Replacements in a nanobody designed against a Rathayibacter toxicus protein

The target is the beta-ketoacyl synthase-like N-terminal domain-containing protein of Rathayibacter toxicus.

Target sequence: MTLGLRIRALVGTAVNPPAVPGFILSQFAPSVLDAANRALRDAALTEAERTLTGILLLTPCGDSETRDIVKQILDEHRRLSPLLLVQSTPTSIAGKIAADWGLTGPITTLATEQKLDGPVVAAIAVELLSDDDLTALLVIRQTPPTADTPALAAASVLSRKERT

Starting nanobody, numbered sequentially along the chain: QVQLVESGGGLVQAGGSLRLSCAASGYTAGLGAFGWFRQAPGKEREGVAAMLELIGLTLYADSVKGRFTISRDKGKNTVYLQMDSLKPEDTATYYCAANSAGGSMDEFKQWGQGTQVTVSS

Predicted starting complex, target first:
């Protein structure tokens, strides 16, 4: 009785996600990683399923806090670690998730200020599942911080409904 | 402990509109997913719309795309189905379904009792 998708997991990140070595300048990567790890644990994918799993990361601005710090260092003519530059891209934490869990499907990052509506997100997820014979898709939605809320993330593991 | 109560069903002429409501109570961990399903006499229950709000994903059956809209009032923990341009083939008992966040959810675990929608020609 599903609409063509199976929901293997659907979770939100903890309020104080664990620190992530090498991603120390903001809560972007810790929140994304915590949500992803929780969703992948709950989905309990087999090794075969994980090798056919892709990642869709939805983030309006990416890690803007880390980018601002990198820009400040450059504006002040200070030495910039190459590791900080790599960490300023949102795809870096998606790459870590893929490495940690053995996910070898495509990684897609959508960074747009314009809020995507729910049917568009669904259409993207269905298309990604179809293109490469993926068994699953890890979808992560990151919400940037506001004055009243910290950076948050939620994640889901989706698969196509098998026909019988 | 968890309860779902549908309302807003009735009789309407083809081309008309109805708005179904589903009041959800007893959720302490929050809601992760909502859905509307329908069953016509002699047919299998089918999915109409679903919302995975945590990740901002919304699904519709092809037969209702562009005519029906699922939505939520976070303040009242109420889910809606706005049904426009109704057709006689939309006649069915409509059910609200939900799951809390977390864990595997291959299917919805909580269901309402249903509300009848009848569309006359």
């Amino acid at each position: 009785m599903t609409l063509g998708l199976r929901i293997r997991a659907l979770v939100g990140t903890a309020v104080n996600p664990p620190a992530v070595p090498g991603f120390i300048l903001s809560q972007f990567a810790p929140s994304v990683l915590d949500a992803a790890n929780r969703a992948l644990r709950d989905a309990a994918l087999t090794e075969a399923e994980r090798t056919l799993t892709g990642i869709l990361l939805l983030t309006p601005c990416g890690d803007s806090e880390t980018r601002d710090i990198v820009k400040q260092i450059l504006d002040e003519h200070r030495r910039l670690s190459p590791l900080l530059l790599v960490q300023s891209t949102p795809t870096s934490i998606a790459g870590k998730i893929a490495a940690d869990w053995g996910l070898t499907g495509p990684i897609t990052t959508l960074a747009t200020e314009q809020k995507l509506d729910g049917p568009v997100v669904a259409a993207i997820a269905v298309e990604l599942l179809s293109d490469d014979d993926l068994t699953a898709l890890l979808v992560i939605r990151q919400t940037p911080p506001t004055a009243d809320t910290p950076a948050l993330a939620a994640a889901s593991v989706l698969s196509r409904k098998e026909r019988t | 402990q968890v309860q779902l109560v549908e309302s807003g069903g009735g009789l309407v002429q083809a081309g008309g509109s109805l708005r179904l409501s589903c009041a959800a109570s007893g959720y302490t961990a929050g809601l992760g997913a909502f859905g509307w399903f329908r069953q016509a006499p002699g047919k299998e229950r089918e999915g109409v719309a679903a919302m995975l709000e945590l990740i901002g994903l919304t699904l519709y059956a092809d037969s209702v795309k562009g005519r029906f809209t699922i939505s939520r009032d976070k303040g009242k923990n109420t889910v809606y189905l706005q049904m426009d341009s109704l057709k006689p083939e939309d006649t069915a008992t409509y059910y609200c379904a939900a799951n809390s966040a977390g864990g595997s959810m291959d299917e919805f675990k909580q269901w309402g009792q249903g509300t009848q929608v009848t569309v006359s020609s």

All structures here are computer models, and the binding effects are predicted from them rather than measured.

1. What happens with I55→M in CDR2 and G103→Y in CDR3? Prediction: Binding is greatly reduced, with no reliable complex modelled. Binder I55 nestles among target strand residues L10, V139, R141 and A154 to S156, while the G103 backbone hydrogen-bonds to target D42. A longer methionine or a bulky ring could disturb these sites. The starting design remains the parent sequence.

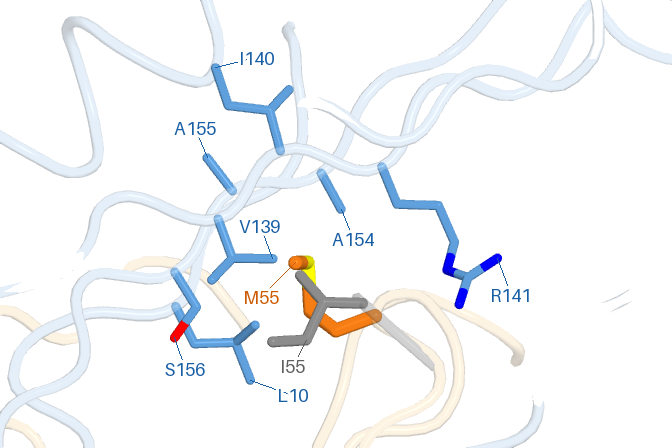
I55→M near target L10, V139, R141 and A154 to S156, with the old side chain gray, the new one orange and target residues blue. In every panel, a dashed line is a polar contact in that particular model; a bond that most other predictions lack is treated as absent in the text.

2. How does a mutant with L54→Y in CDR2 and G102→Q in CDR3 fare? Prediction: It scores far below the parent sequence and has no dependable binding mode. Both original residues meet target L10, L54 through nonpolar contact and G102 through a backbone hydrogen bond. Either enlargement might crowd this spot, and neither is kept.

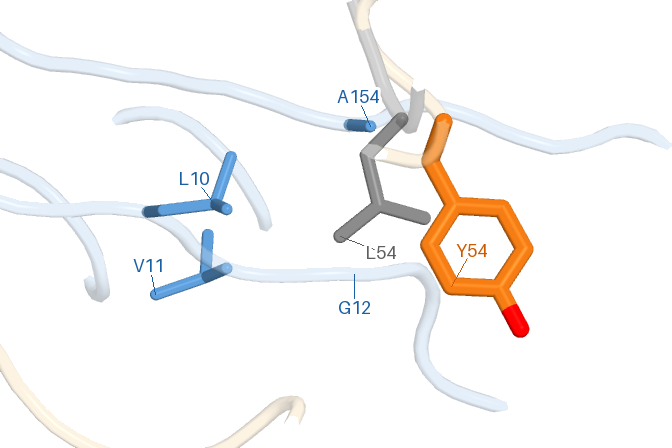
L54→Y with target L10, V11, G12 and A154.

3. What does L52→E do in CDR2? Prediction: The result is a large loss, and the nanobody cannot be placed with confidence. Binder L52 rests against target I7, a hydrophobic partner that would do little to compensate a buried charge. Leucine stays.

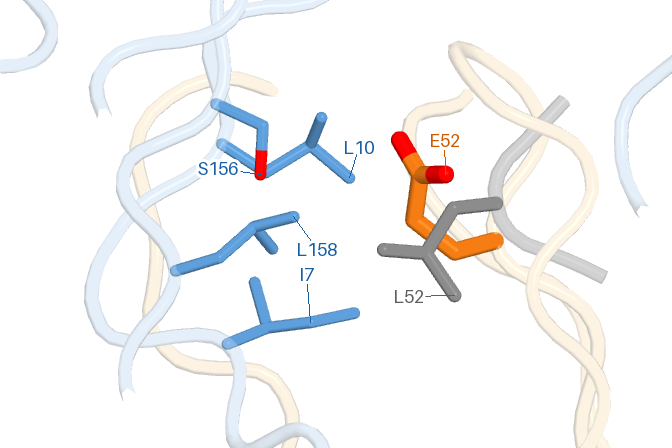
L52→E with target I7, L10, S156 and L158.

4. What is the effect of L57→R with L59→F in CDR2? Prediction: The modelled interaction gets much weaker, leaving no trustworthy arrangement. Binder L57 covers target helix residues V121 and A122, and L59 touches target L3, L5 and A122. Charge or a rigid ring may fit this nonpolar surface poorly. The pair is dropped.

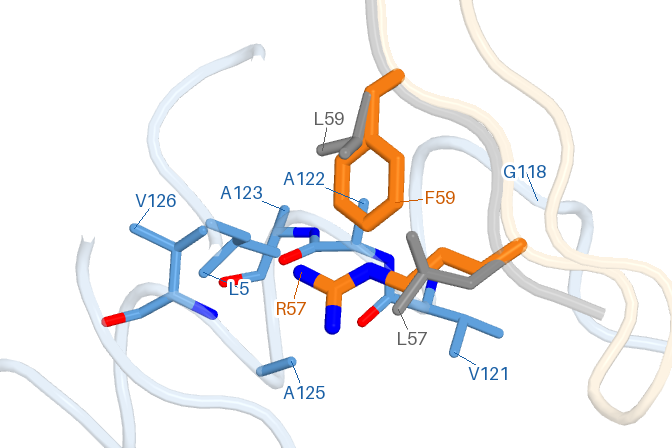
L57→R and L59→F overlaid on the parent's pose, near target L5, V121, A122 and A125.

5. How do A50→V in CDR2 and G103→R in CDR3 affect binding? Prediction: Binding is improved, and this mutant becomes the parent sequence. Valine makes firm contact with target L3, which alanine only grazes. Arginine gives up glycine's backbone hydrogen bond to target D42 and just brushes A9 and D42, though its charge complements the aspartate. Either replacement may contribute.

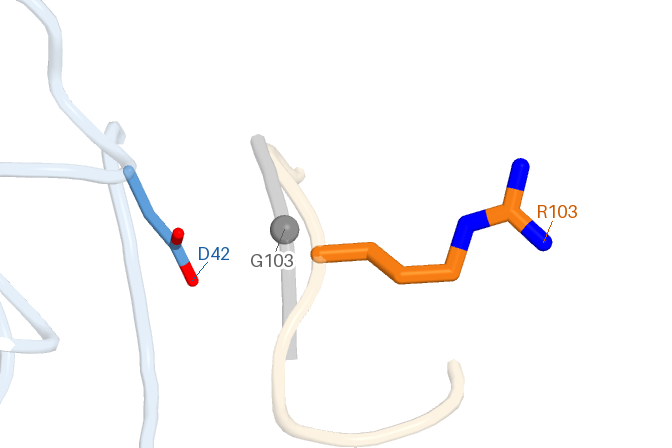
G103→R beside target D42.

6. What follows from T58→N in CDR2? Prediction: It is expected to reduce affinity. Binder T58 lies against target G118 and P119 and forms a backbone hydrogen bond with G118. Asparagine still touches G118 but loses both that bond and the proline contact, suggesting that branched threonine seats this segment better. T58 is retained.

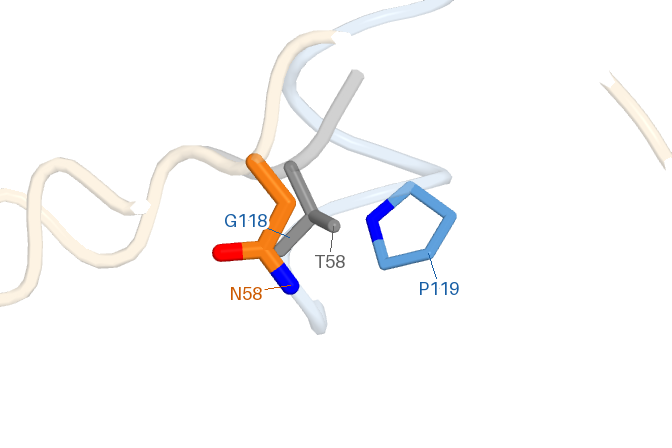
T58→N with target G118 and P119.

7. Does G56→Q in CDR2 alter the interaction? Prediction: Binding is essentially unchanged. Glycine skims target D117, G118, V121 and R141, whereas glutamine leans on R141. Elsewhere, binder L54 reaches target G12, the I55 backbone hydrogen-bonds to R141, and R103 forms a salt bridge with D42. These additions do not explain the flat result, and the parent sequence stands.

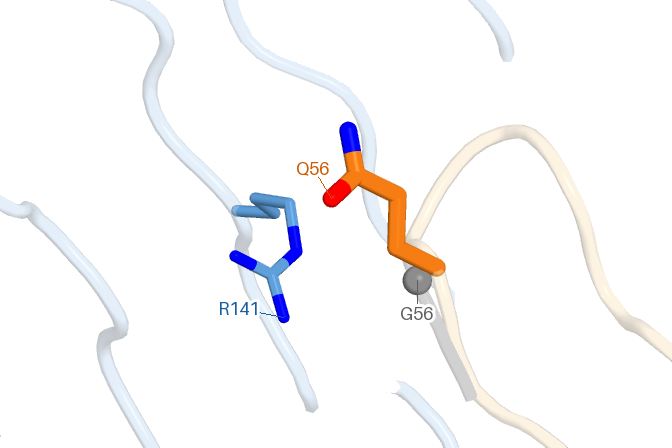
G56→Q beside target R141.

8. What about L52→T in CDR2? Prediction: This mutant scores far below the parent sequence, without a convincing complex. Threonine is shorter and more polar than leucine and may leave target I7 poorly covered. Together with the glutamate result, this suggests a need for leucine's hydrophobic shape, which is kept.

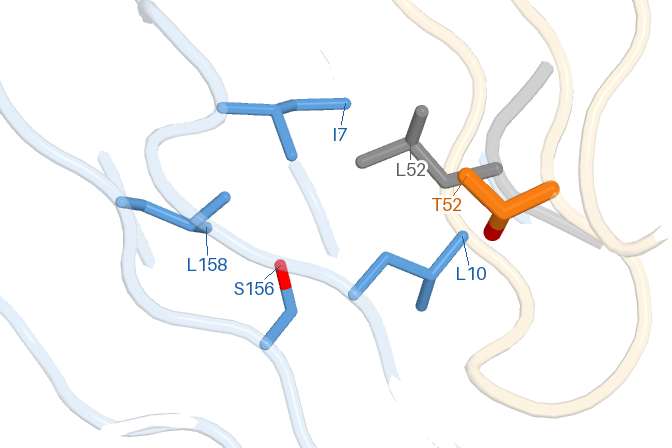
L52→T with target I7, L10, S156 and L158.

9. How does the nanobody respond to I55→M with L57→W in CDR2? Prediction: The loss is large, and no well-defined binding mode emerges. Methionine removes the branching of I55 against the target strands, and tryptophan may be too broad beside target V121 and A122. I55→M has now appeared in two such mutants, but never alone, so its role is uncertain. Both are discarded.

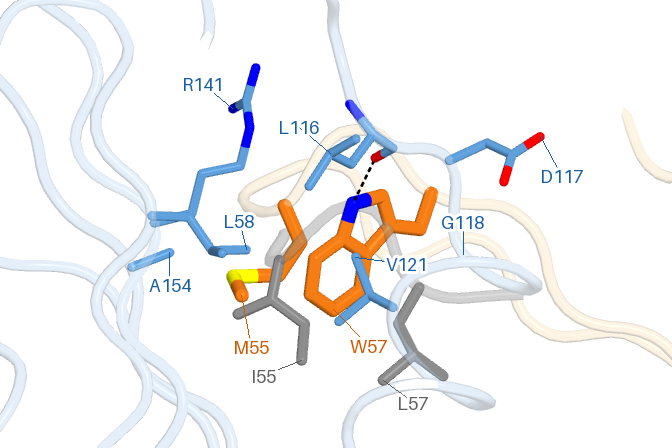
I55→M and L57→W near target G118, V121, R141 and A154.

10. What comes of L52→Y with L59→M in CDR2? Prediction: Binding is sharply reduced, and the nanobody's position becomes uncertain. Tyrosine brings a large ring to the contact with target I7, while methionine reshapes the one with target L3, L5 and A122. The sensitivity of position 52 makes tyrosine a suspect, but methionine is not cleared. Neither is carried forward.

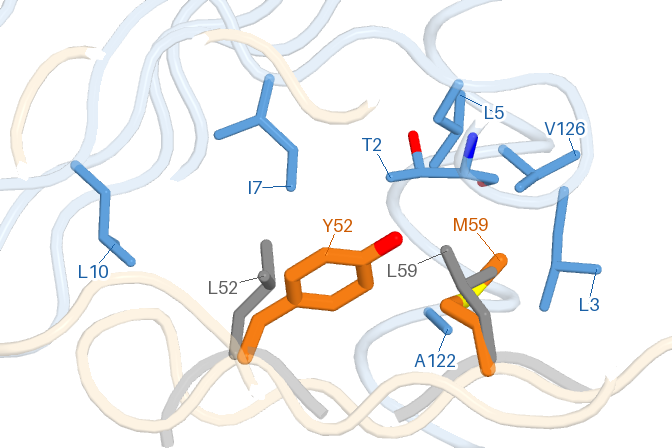
L52→Y and L59→M overlaid on the parent's pose, near target L3, L5, I7 and A122.

11. What does L57→M do in CDR2? Prediction: The modelled interaction gets stronger, giving a new parent sequence. Methionine keeps the contacts with target V121 and A122 and extends to A125 and L158. Its slender, flexible, uncharged chain probably follows this surface in a way arginine or tryptophan may not. Binder L54 also gains target G12 and R103 forms a salt bridge with D42, while I55 loses touch with L10.

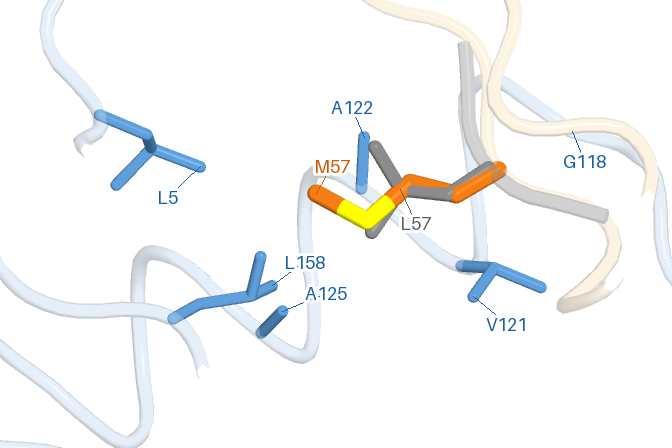
L57→M with target V121, A122, A125 and L158.

12. How do the CDR3 replacements S104→V and F108→H fare? Prediction: The mutant scores below the parent sequence and is set aside. Serine's backbone hydrogen bond with target R8 disappears, and valine only grazes I7 and R8. Histidine loses phenylalanine's faint contact with target T2. The binder's E53 backbone bond to target R141 and R103 packing against D42 also go, while L54 trades target G12 for A154 and I55 regains L10. The lost hydrogen bonds are a plausible cause.

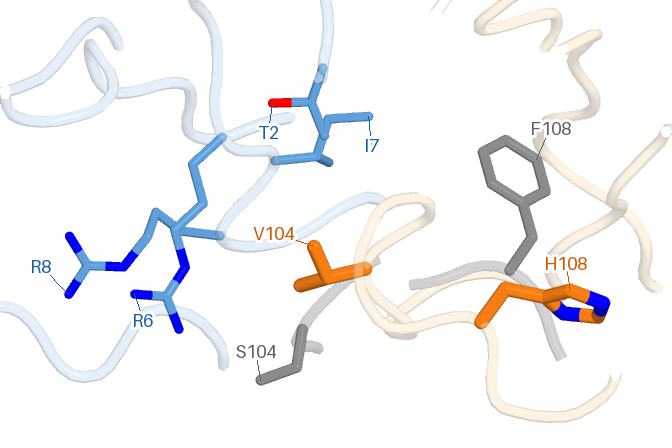
S104→V and F108→H with target T2, R6, I7 and R8.

13. What happens when L52→W accompanies M57→L in CDR2? Prediction: Affinity is expected to fall steeply, with no credible complex. Leucine at 57 would surrender methionine's reach to target A125 and L158, but it supports a complex in earlier designs. The likelier cause is therefore tryptophan crowding target I7. The parent sequence is unchanged.

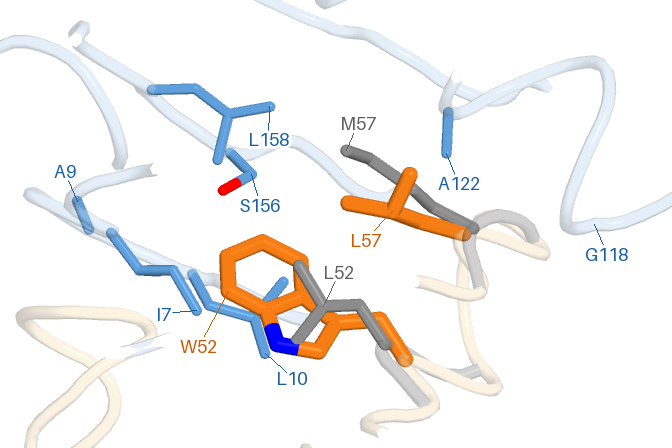
L52→W and M57→L overlaid on the parent's pose, near target I7, L10, A122 and L158.

14. What is the effect of G32→S in CDR1 with S104→N in CDR3? Prediction: There is a gain, and both enter the parent sequence. Asparagine preserves the backbone bond with target R8 and adds a hydrogen bond to R6, a polar pairing that valine's side chain cannot make. Binder D106 gains contact with target I7, while L54 loses G12. Serine 32, like glycine, hardly meets target L10. The contacts point to N104, but it is not tested alone.

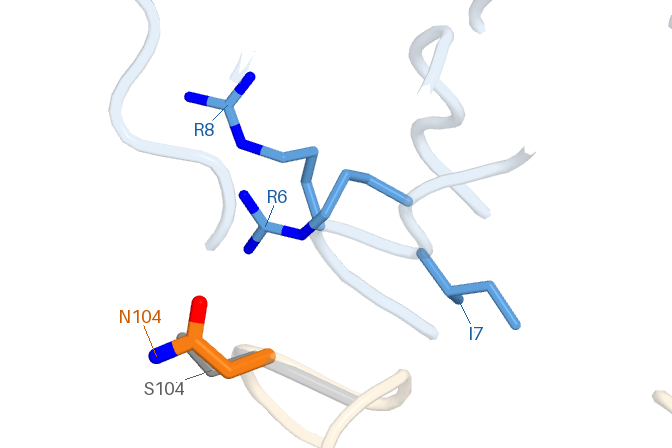
S104→N with target R6, I7 and R8.

15. How does I55→Y in CDR2 with A101→I in CDR3 compare? Prediction: It scores far below the parent sequence and yields no reliable placement. Tyrosine may overfill the site of I55 among target L10, V139, R141 and A154 to S156. Isoleucine also adds bulk where A101 lightly meets target L10. Their effects cannot be separated, and both are dropped.

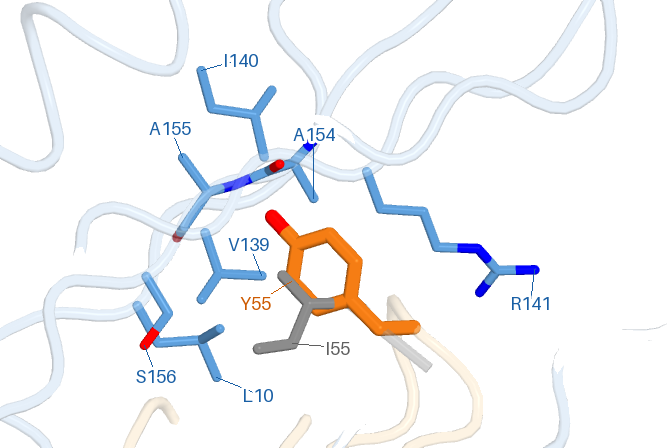
I55→Y overlaid on the parent's pose, near target L10, V139, R141 and A154 to S156.

16. What do G102→N and R103→G do in CDR3? Prediction: Binding is reduced, so the parent sequence stays. Asparagine retains the backbone bond with target L10, but glycine loses arginine's salt bridge and close contact with D42. Binder N104 also loses its backbone bond with target R8, and D106 its contact with I7. This fits a useful role for R103, although N102 may share responsibility.

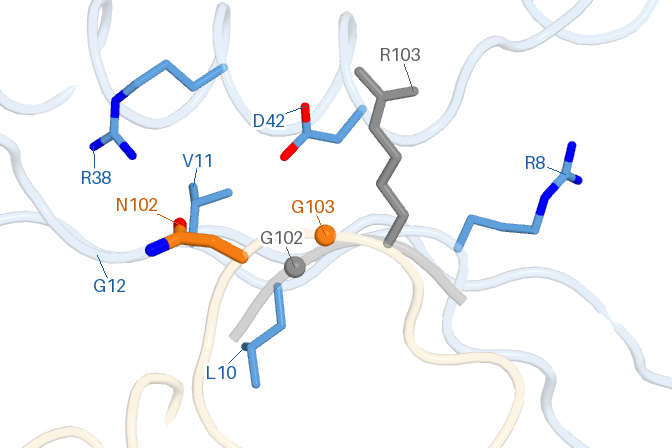
G102→N and R103→G near target R8, L10 and D42.

The best design is mutant 14, which carries G32→S, A50→V, L57→M, G103→R and S104→N. It has a confidently modelled interface and is predicted to bind far better than the starting nanobody.

Final sequence: QVQLVESGGGLVQAGGSLRLSCAASGYTAGLSAFGWFRQAPGKEREGVAVMLELIGMTLYADSVKGRFTISRDKGKNTVYLQMDSLKPEDTATYYCAANSAGRNMDEFKQWGQGTQVTVSS

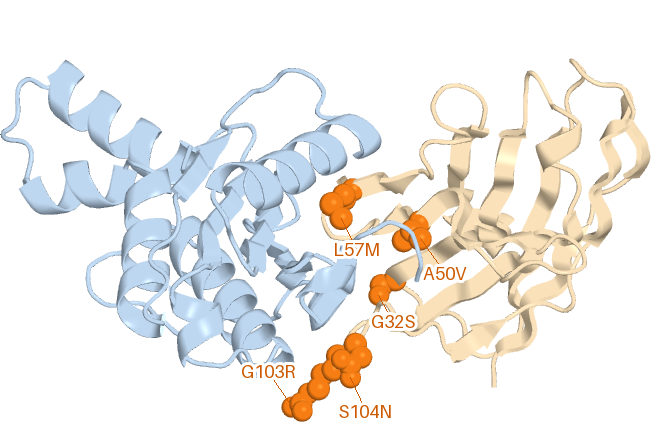
The final complex, with the target pale blue, the binder pale orange and side chains that differ from the start as orange spheres.

For this target, the predictions favor a closely fitted, mostly aliphatic CDR2. Binder V50 meets target L3, L52 meets I7, L54 meets L10, and I55 sits among L10, V139, R141 and A154 to S156. Flexible M57 spans target V121, A122 and L158, with L59 against L5 and A122. Binder T58 bonds to the backbone of target G118 and, with framework Y60, covers P119.

In CDR3, they favor backbone hydrogen bonds from binder G102, N104 and M105 to target L10, R8 and I7, respectively. Complementary side chains accompany these bonds: positive R103 for target D42, polar N104 and negative D106 for R6, and hydrophobic M105 for I7 and L10.

The predictions argue against charged or small polar residues at binder position 52, asparagine at 58, and disruption of the CDR3 backbone pairing. Every mutant that adds an aromatic ring to CDR2 or replaces I55 also shows a large predicted loss, though each carries a second replacement.